User: Which surface does my 65-residue minibinder cover? Its target is a Bet v I/Major latex protein domain-containing protein from Caryophyllales.

Target: MAQLRKLEGEVEVKCSAEMLFKMNMAKQPNIPNICSNMCRVEAHQDGKSEYLIERIEANDEKNKIIHRSAIDGDIMKTHCKTFSSTLYIIPKGHACCVVKITLEYEKMNEDAPEPHQLLHFGLAIFKDLARHLTNAN

Starting binder: SISEEEAYKVISEGFKLALKDNYTKEEVEELIKKLKKAEKDIGPNPRIQQLIGMAIAPLELKLNQ

Reply: Mainly a helical face running from target F121 to A136, along with nearby M23, A26 and K27. The binder lays its first and third helices across it. All structures and changes in binding described here are computed, not measured.

User: Does G53L make the binder weaker?

Reply: Stronger, in fact, by prediction. Glycine in the third helix has no stable contact, while leucine just grazes target R40. That arginine also gains a salt bridge from binder E39 and a backbone hydrogen bond from binder Q50. Leucine may help partly by steadying the helix. This design becomes the reference, the best so far, on which the next step builds.

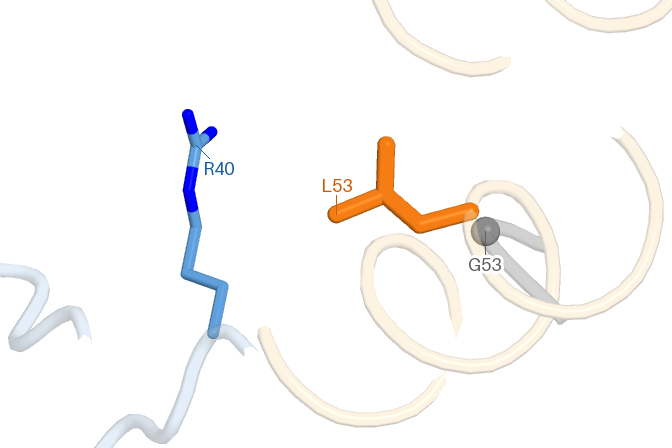
G53L beside target R40, with the old side chain gray, the new one orange and the target's residues blue. Each close-up shows one of several predicted models, with close polar atoms joined by dashes; the text goes by what most predictions agree on, which may be fewer bonds.

User: Would ordering P46N with L53I give me a better binder?

Reply: No, a predicted equivalent, so the reference stays. Binder P46 rests on target E42 and F121. Asparagine keeps F121 and hydrogen-bonds to target S49 and the C39 backbone, while isoleucine meets target M38. The salt bridge and hydrogen bond to target R40 disappear, perhaps cancelling those gains.

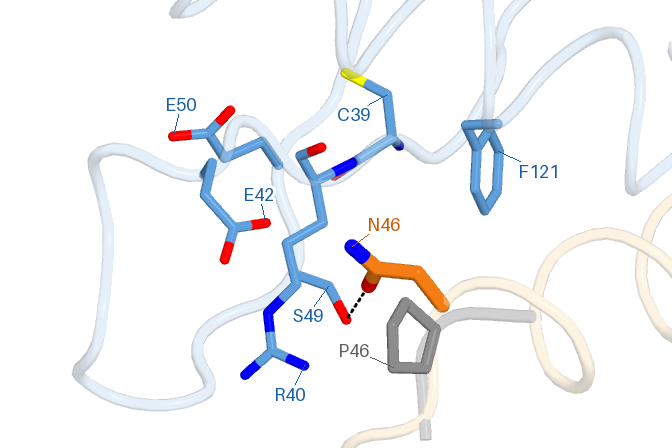
P46N among target C39, R40, E42, S49 and F121.

User: What happens to binding with A18P?

Reply: Predicted binding falls sharply. The alanine lies against target M23, and the proline variant cannot be placed reliably. Proline lacks a backbone amide hydrogen and probably disrupts the first helix.

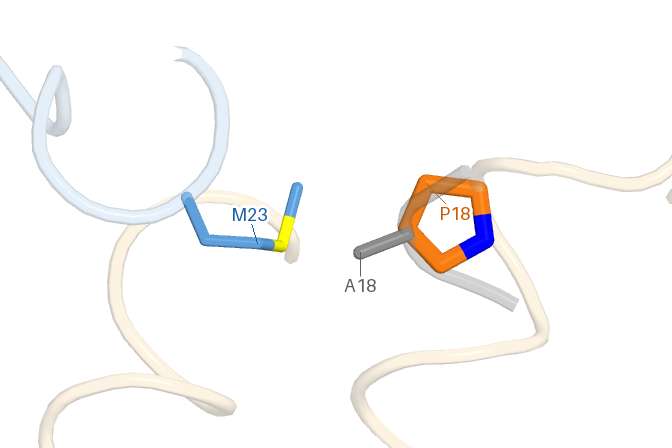
A18P near target M23, overlaid on the reference pose.

User: Which way does affinity move with L19Y?

Reply: Downward, as modelled. Leucine nestles against target M19 and M23. Tyrosine may fit that spot poorly, but with no dependable pose its contacts are unknown.

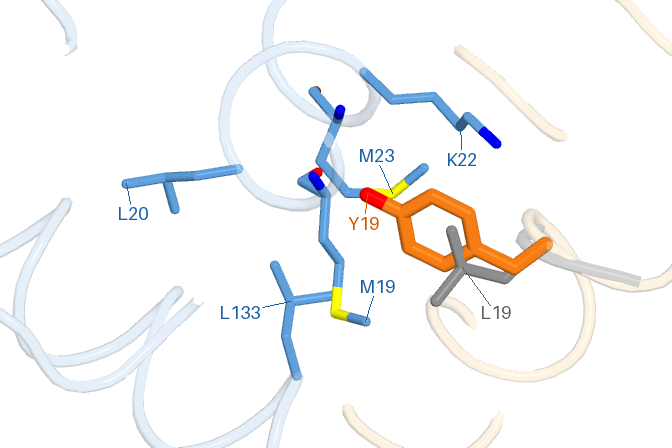
L19Y near target M19, M23 and L133, overlaid on the reference pose.

User: I wonder whether Y8N weakens the binder.

Reply: No, it is predicted to be far stronger, and becomes the reference. Tyrosine only leans on target H132, whereas asparagine both touches it and hydrogen-bonds to it. Binder I11 now reaches that histidine too. A shorter polar side chain may let the first helix settle closer, outweighing lost contacts with target R40 and E42.

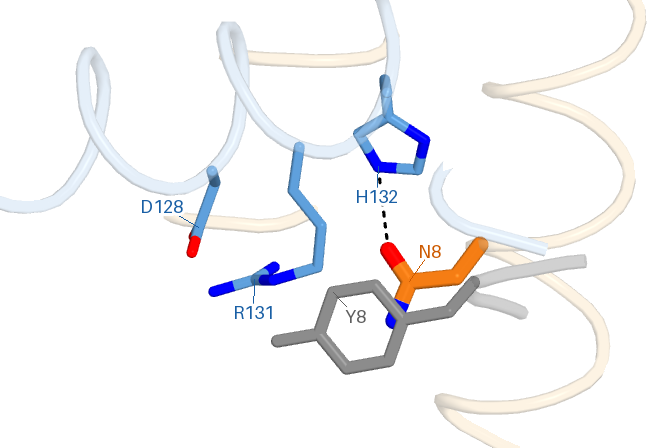
Y8N beside target D128, R131 and H132.

User: Would S12T with Q49K give me a better binder?

Reply: Yes, the prediction is better, and both swaps enter the reference. Threonine keeps serine's hydrogen bond to target H132 and, with its extra methyl group, adds packing against N135 and A136. Lysine keeps glutamine's contact with target M38 but loses its hydrogen bond to target S49. This step cannot separate their contributions.

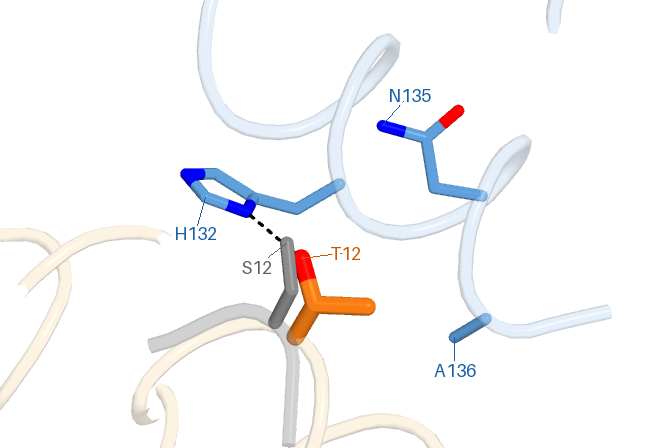
S12T beside target H132, N135 and A136.

User: Suppose Q50I goes in. What happens to binding?

Reply: Computed binding decreases. In the reference, binder Q50 hydrogen-bonds to target N37 and the M38 backbone while lying against F121 and I125. Isoleucine keeps much of the packing but cannot form those bonds, which probably explains the loss.

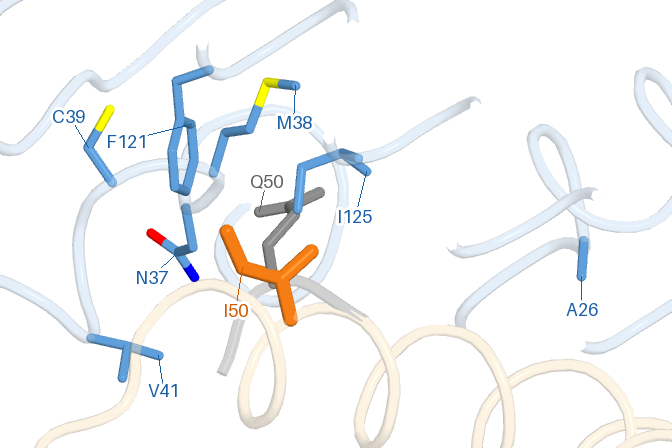
Q50I among target N37, M38, F121 and I125.

User: Where does affinity go with F15Q?

Reply: Steeply downward, in the prediction. Phenylalanine reaches from the first helix into a mostly hydrophobic patch of target M23, L129, H132 and L133. Glutamine retains only L133, and seems too slim and polar to replace the ring.

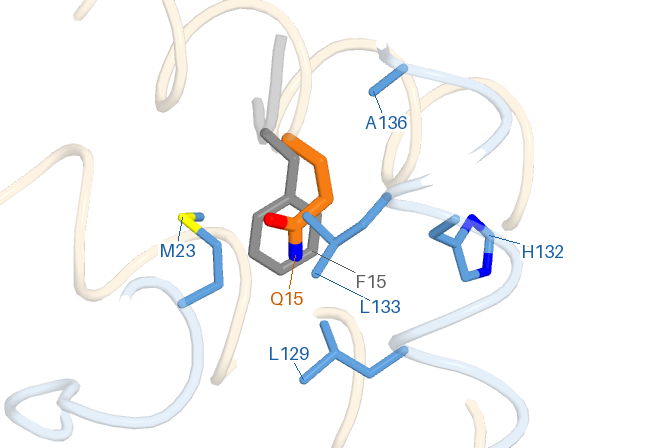
F15Q among target M23, L129, H132 and L133.

User: Does R47E make a weaker binder?

Reply: Yes, it is expected to be weaker. Arginine in the third helix lies along target F121 and I125 and forms a salt bridge with D128. Glutamate keeps the packing but puts a negative charge beside that aspartate, likely turning attraction into repulsion.

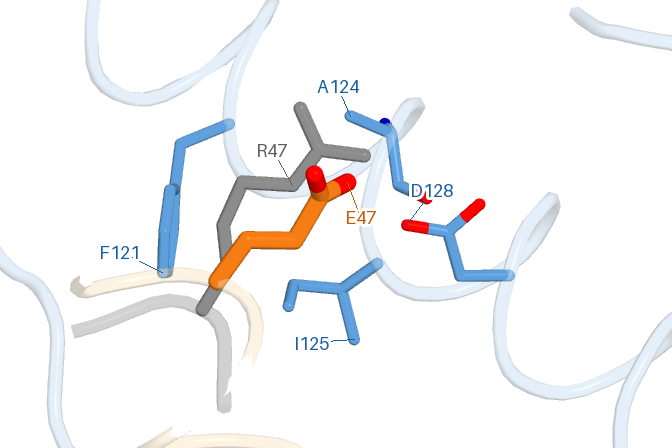
R47E beside target F121, I125 and D128.

User: Would ordering E60I improve on the reference?

Reply: No, it is modelled as a worse binder. Glutamate touches target P29 in a loop, while isoleucine finds no lasting partner. The binder also shifts, losing first-helix contacts with target M19 and M23.

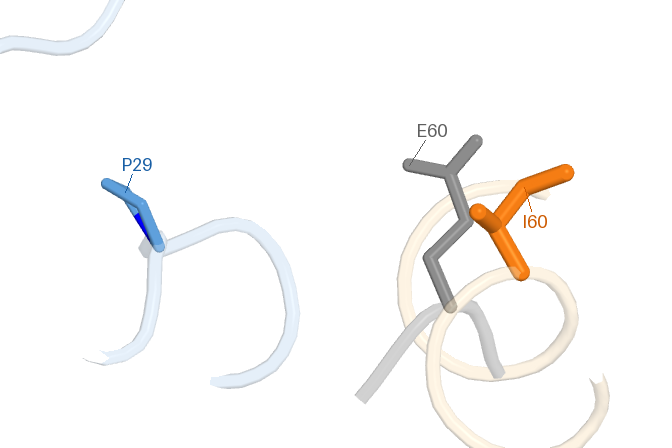
E60I near target P29.

User: What does binding do with E60R?

Reply: It is predicted to decrease. Arginine also loses target P29, and again the binder moves. Glutamate may help hold the pose, though the contacts do not show why.

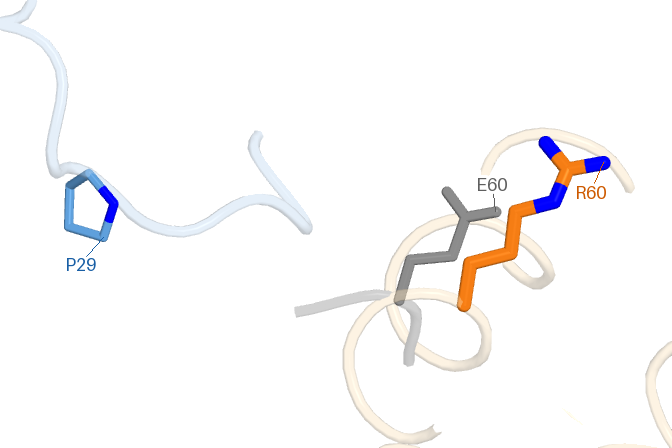
E60R near target P29.

User: In which direction does R47M move affinity?

Reply: Downward, as computed. Methionine covers target F121 and I125 as arginine does, and touches A124 and D128, but forms no salt bridge. Together with R47E, this suggests that packing alone cannot replace the positive charge.

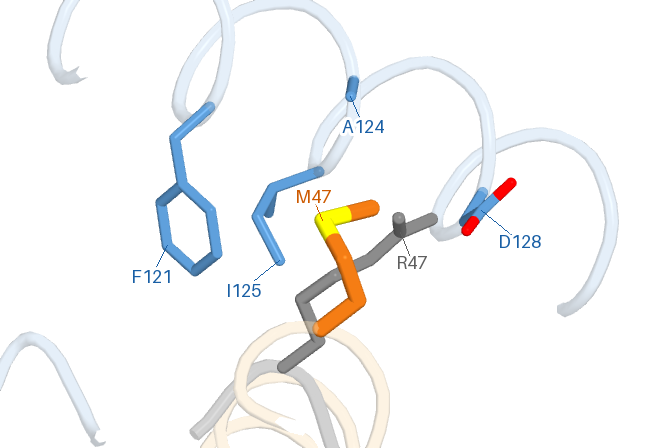
R47M beside target F121, A124, I125 and D128.

User: Is the binder weaker with L19V?

Reply: Yes, weaker by prediction. Leucine spans target M19 and M23, but the shorter valine reaches only M19. Since the larger tyrosine also fares worse, leucine's size and shape seem to suit this site.

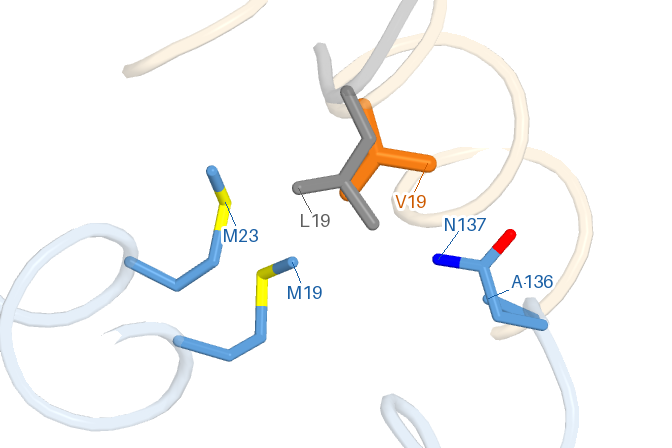
L19V beside target M19 and M23.

User: Would F15Y give me a better binder than I have now?

Reply: No, a worse one is predicted. Tyrosine touches the same target residues as phenylalanine, so those contacts alone do not explain it. Its hydroxyl may be costly to bury, and elsewhere the losses include binder Q50's hydrogen bond to target N37.

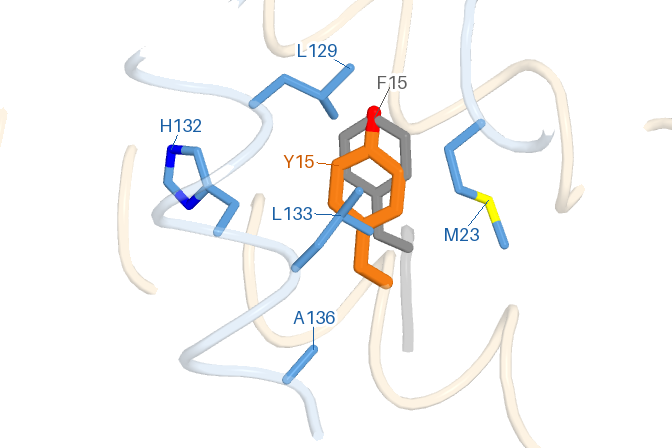
F15Y among target M23, L129, H132 and L133.

User: What happens if N8E and Q50Y go in together?

Reply: Modelled binding decreases. Glutamate preserves asparagine's hydrogen bond to target H132 and adds a salt bridge with R131. Tyrosine trades glutamine's bonds to target N37 and M38 for one to K27. The pose changes, and binder A18 and L19 leave target M23. The lost glutamine bonds echo Q50I, but neither swap can be blamed alone.

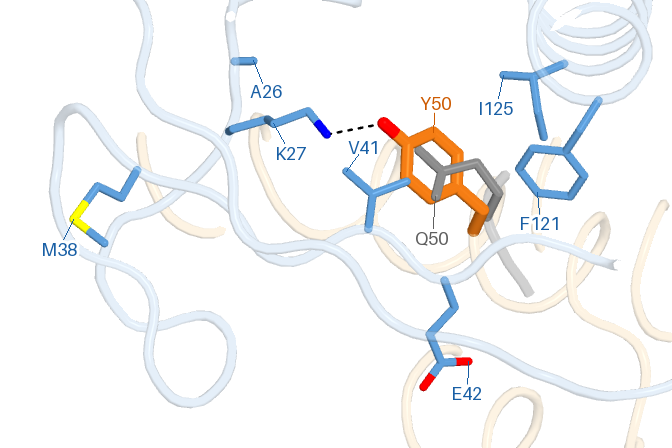
Q50Y among target K27, M38, V41, F121 and I125.

User: Which way does affinity go with F15V plus P58D?

Reply: The prediction points downward. Valine keeps most of phenylalanine's neighbors but misses target L129, while aspartate touches target M23 as proline does. The binder repositions, and its Q50 parts from target N37. An underfilled hydrophobic patch or a charge beside methionine could each contribute.

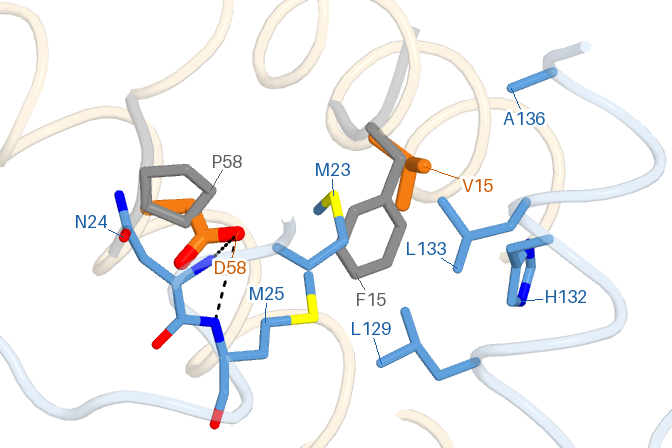
F15V and P58D near target M23, L129, H132 and L133.

User: Does M54L with E60R weaken the binder?

Reply: Yes, computed binding is weaker. Methionine spans target N24 and I125, whereas leucine only brushes I125, and arginine again loses target P29. E60R is unfavorable by itself, so this step leaves leucine's effect uncertain.

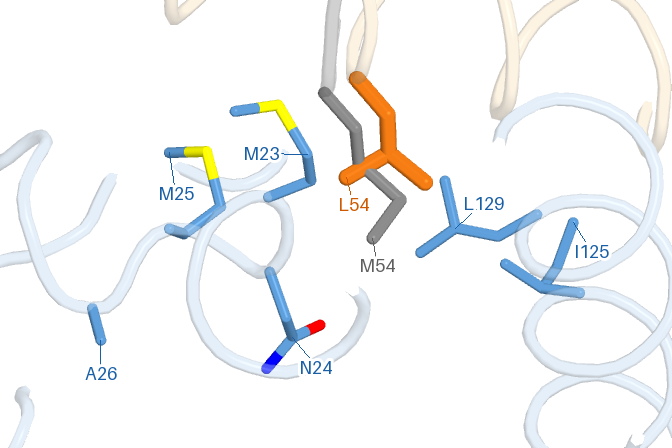
M54L near target N24, A26, I125 and L129.

User: Which design comes out best overall?

Reply: The one carrying G53L, Y8N, S12T and Q49K. It is predicted to bind far better than the start, with a confidently modelled interface.

Its sequence: SISEEEANKVITEGFKLALKDNYTKEEVEELIKKLKKAEKDIGPNPRIKQLILMAIAPLELKLNQ

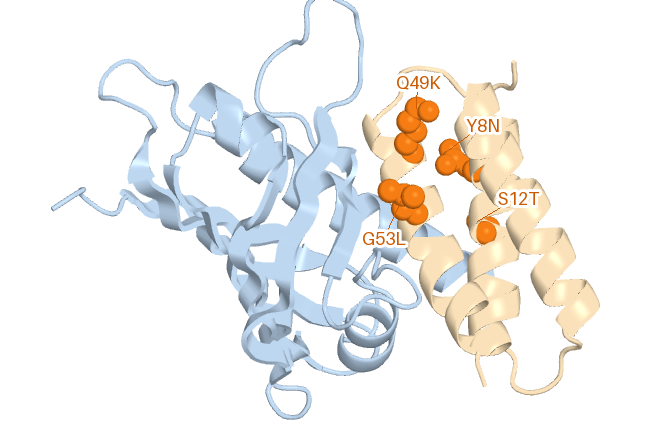
The whole final complex, with the target pale blue, the binder pale orange and the side chains changed from the start as orange spheres.

User: What does this target want from a binder?

Reply: On the binder's first helix, the predictions favor phenylalanine at 15 for the hydrophobic patch around target L129 and L133, and leucine at 19 across target M19 and M23. Beside target H132 they favor compact hydrogen-bonding side chains: asparagine at 8 and, less certainly, threonine at 12, which arrives together with lysine at 49.

On the third helix, they favor arginine at 47 to pair with target D128, and glutamine at 50 to bond with target N37 and the M38 backbone while covering F121 and I125. Leucine is preferred to glycine at 53, and glutamate suits 60, beside target P29.

They argue against proline at binder position 18, smaller or more polar side chains at 15, valine or tyrosine at 19, and isoleucine or arginine at 60. They also disfavor giving up the charge at 47 or the hydrogen bonds at 50 for hydrophobic packing alone.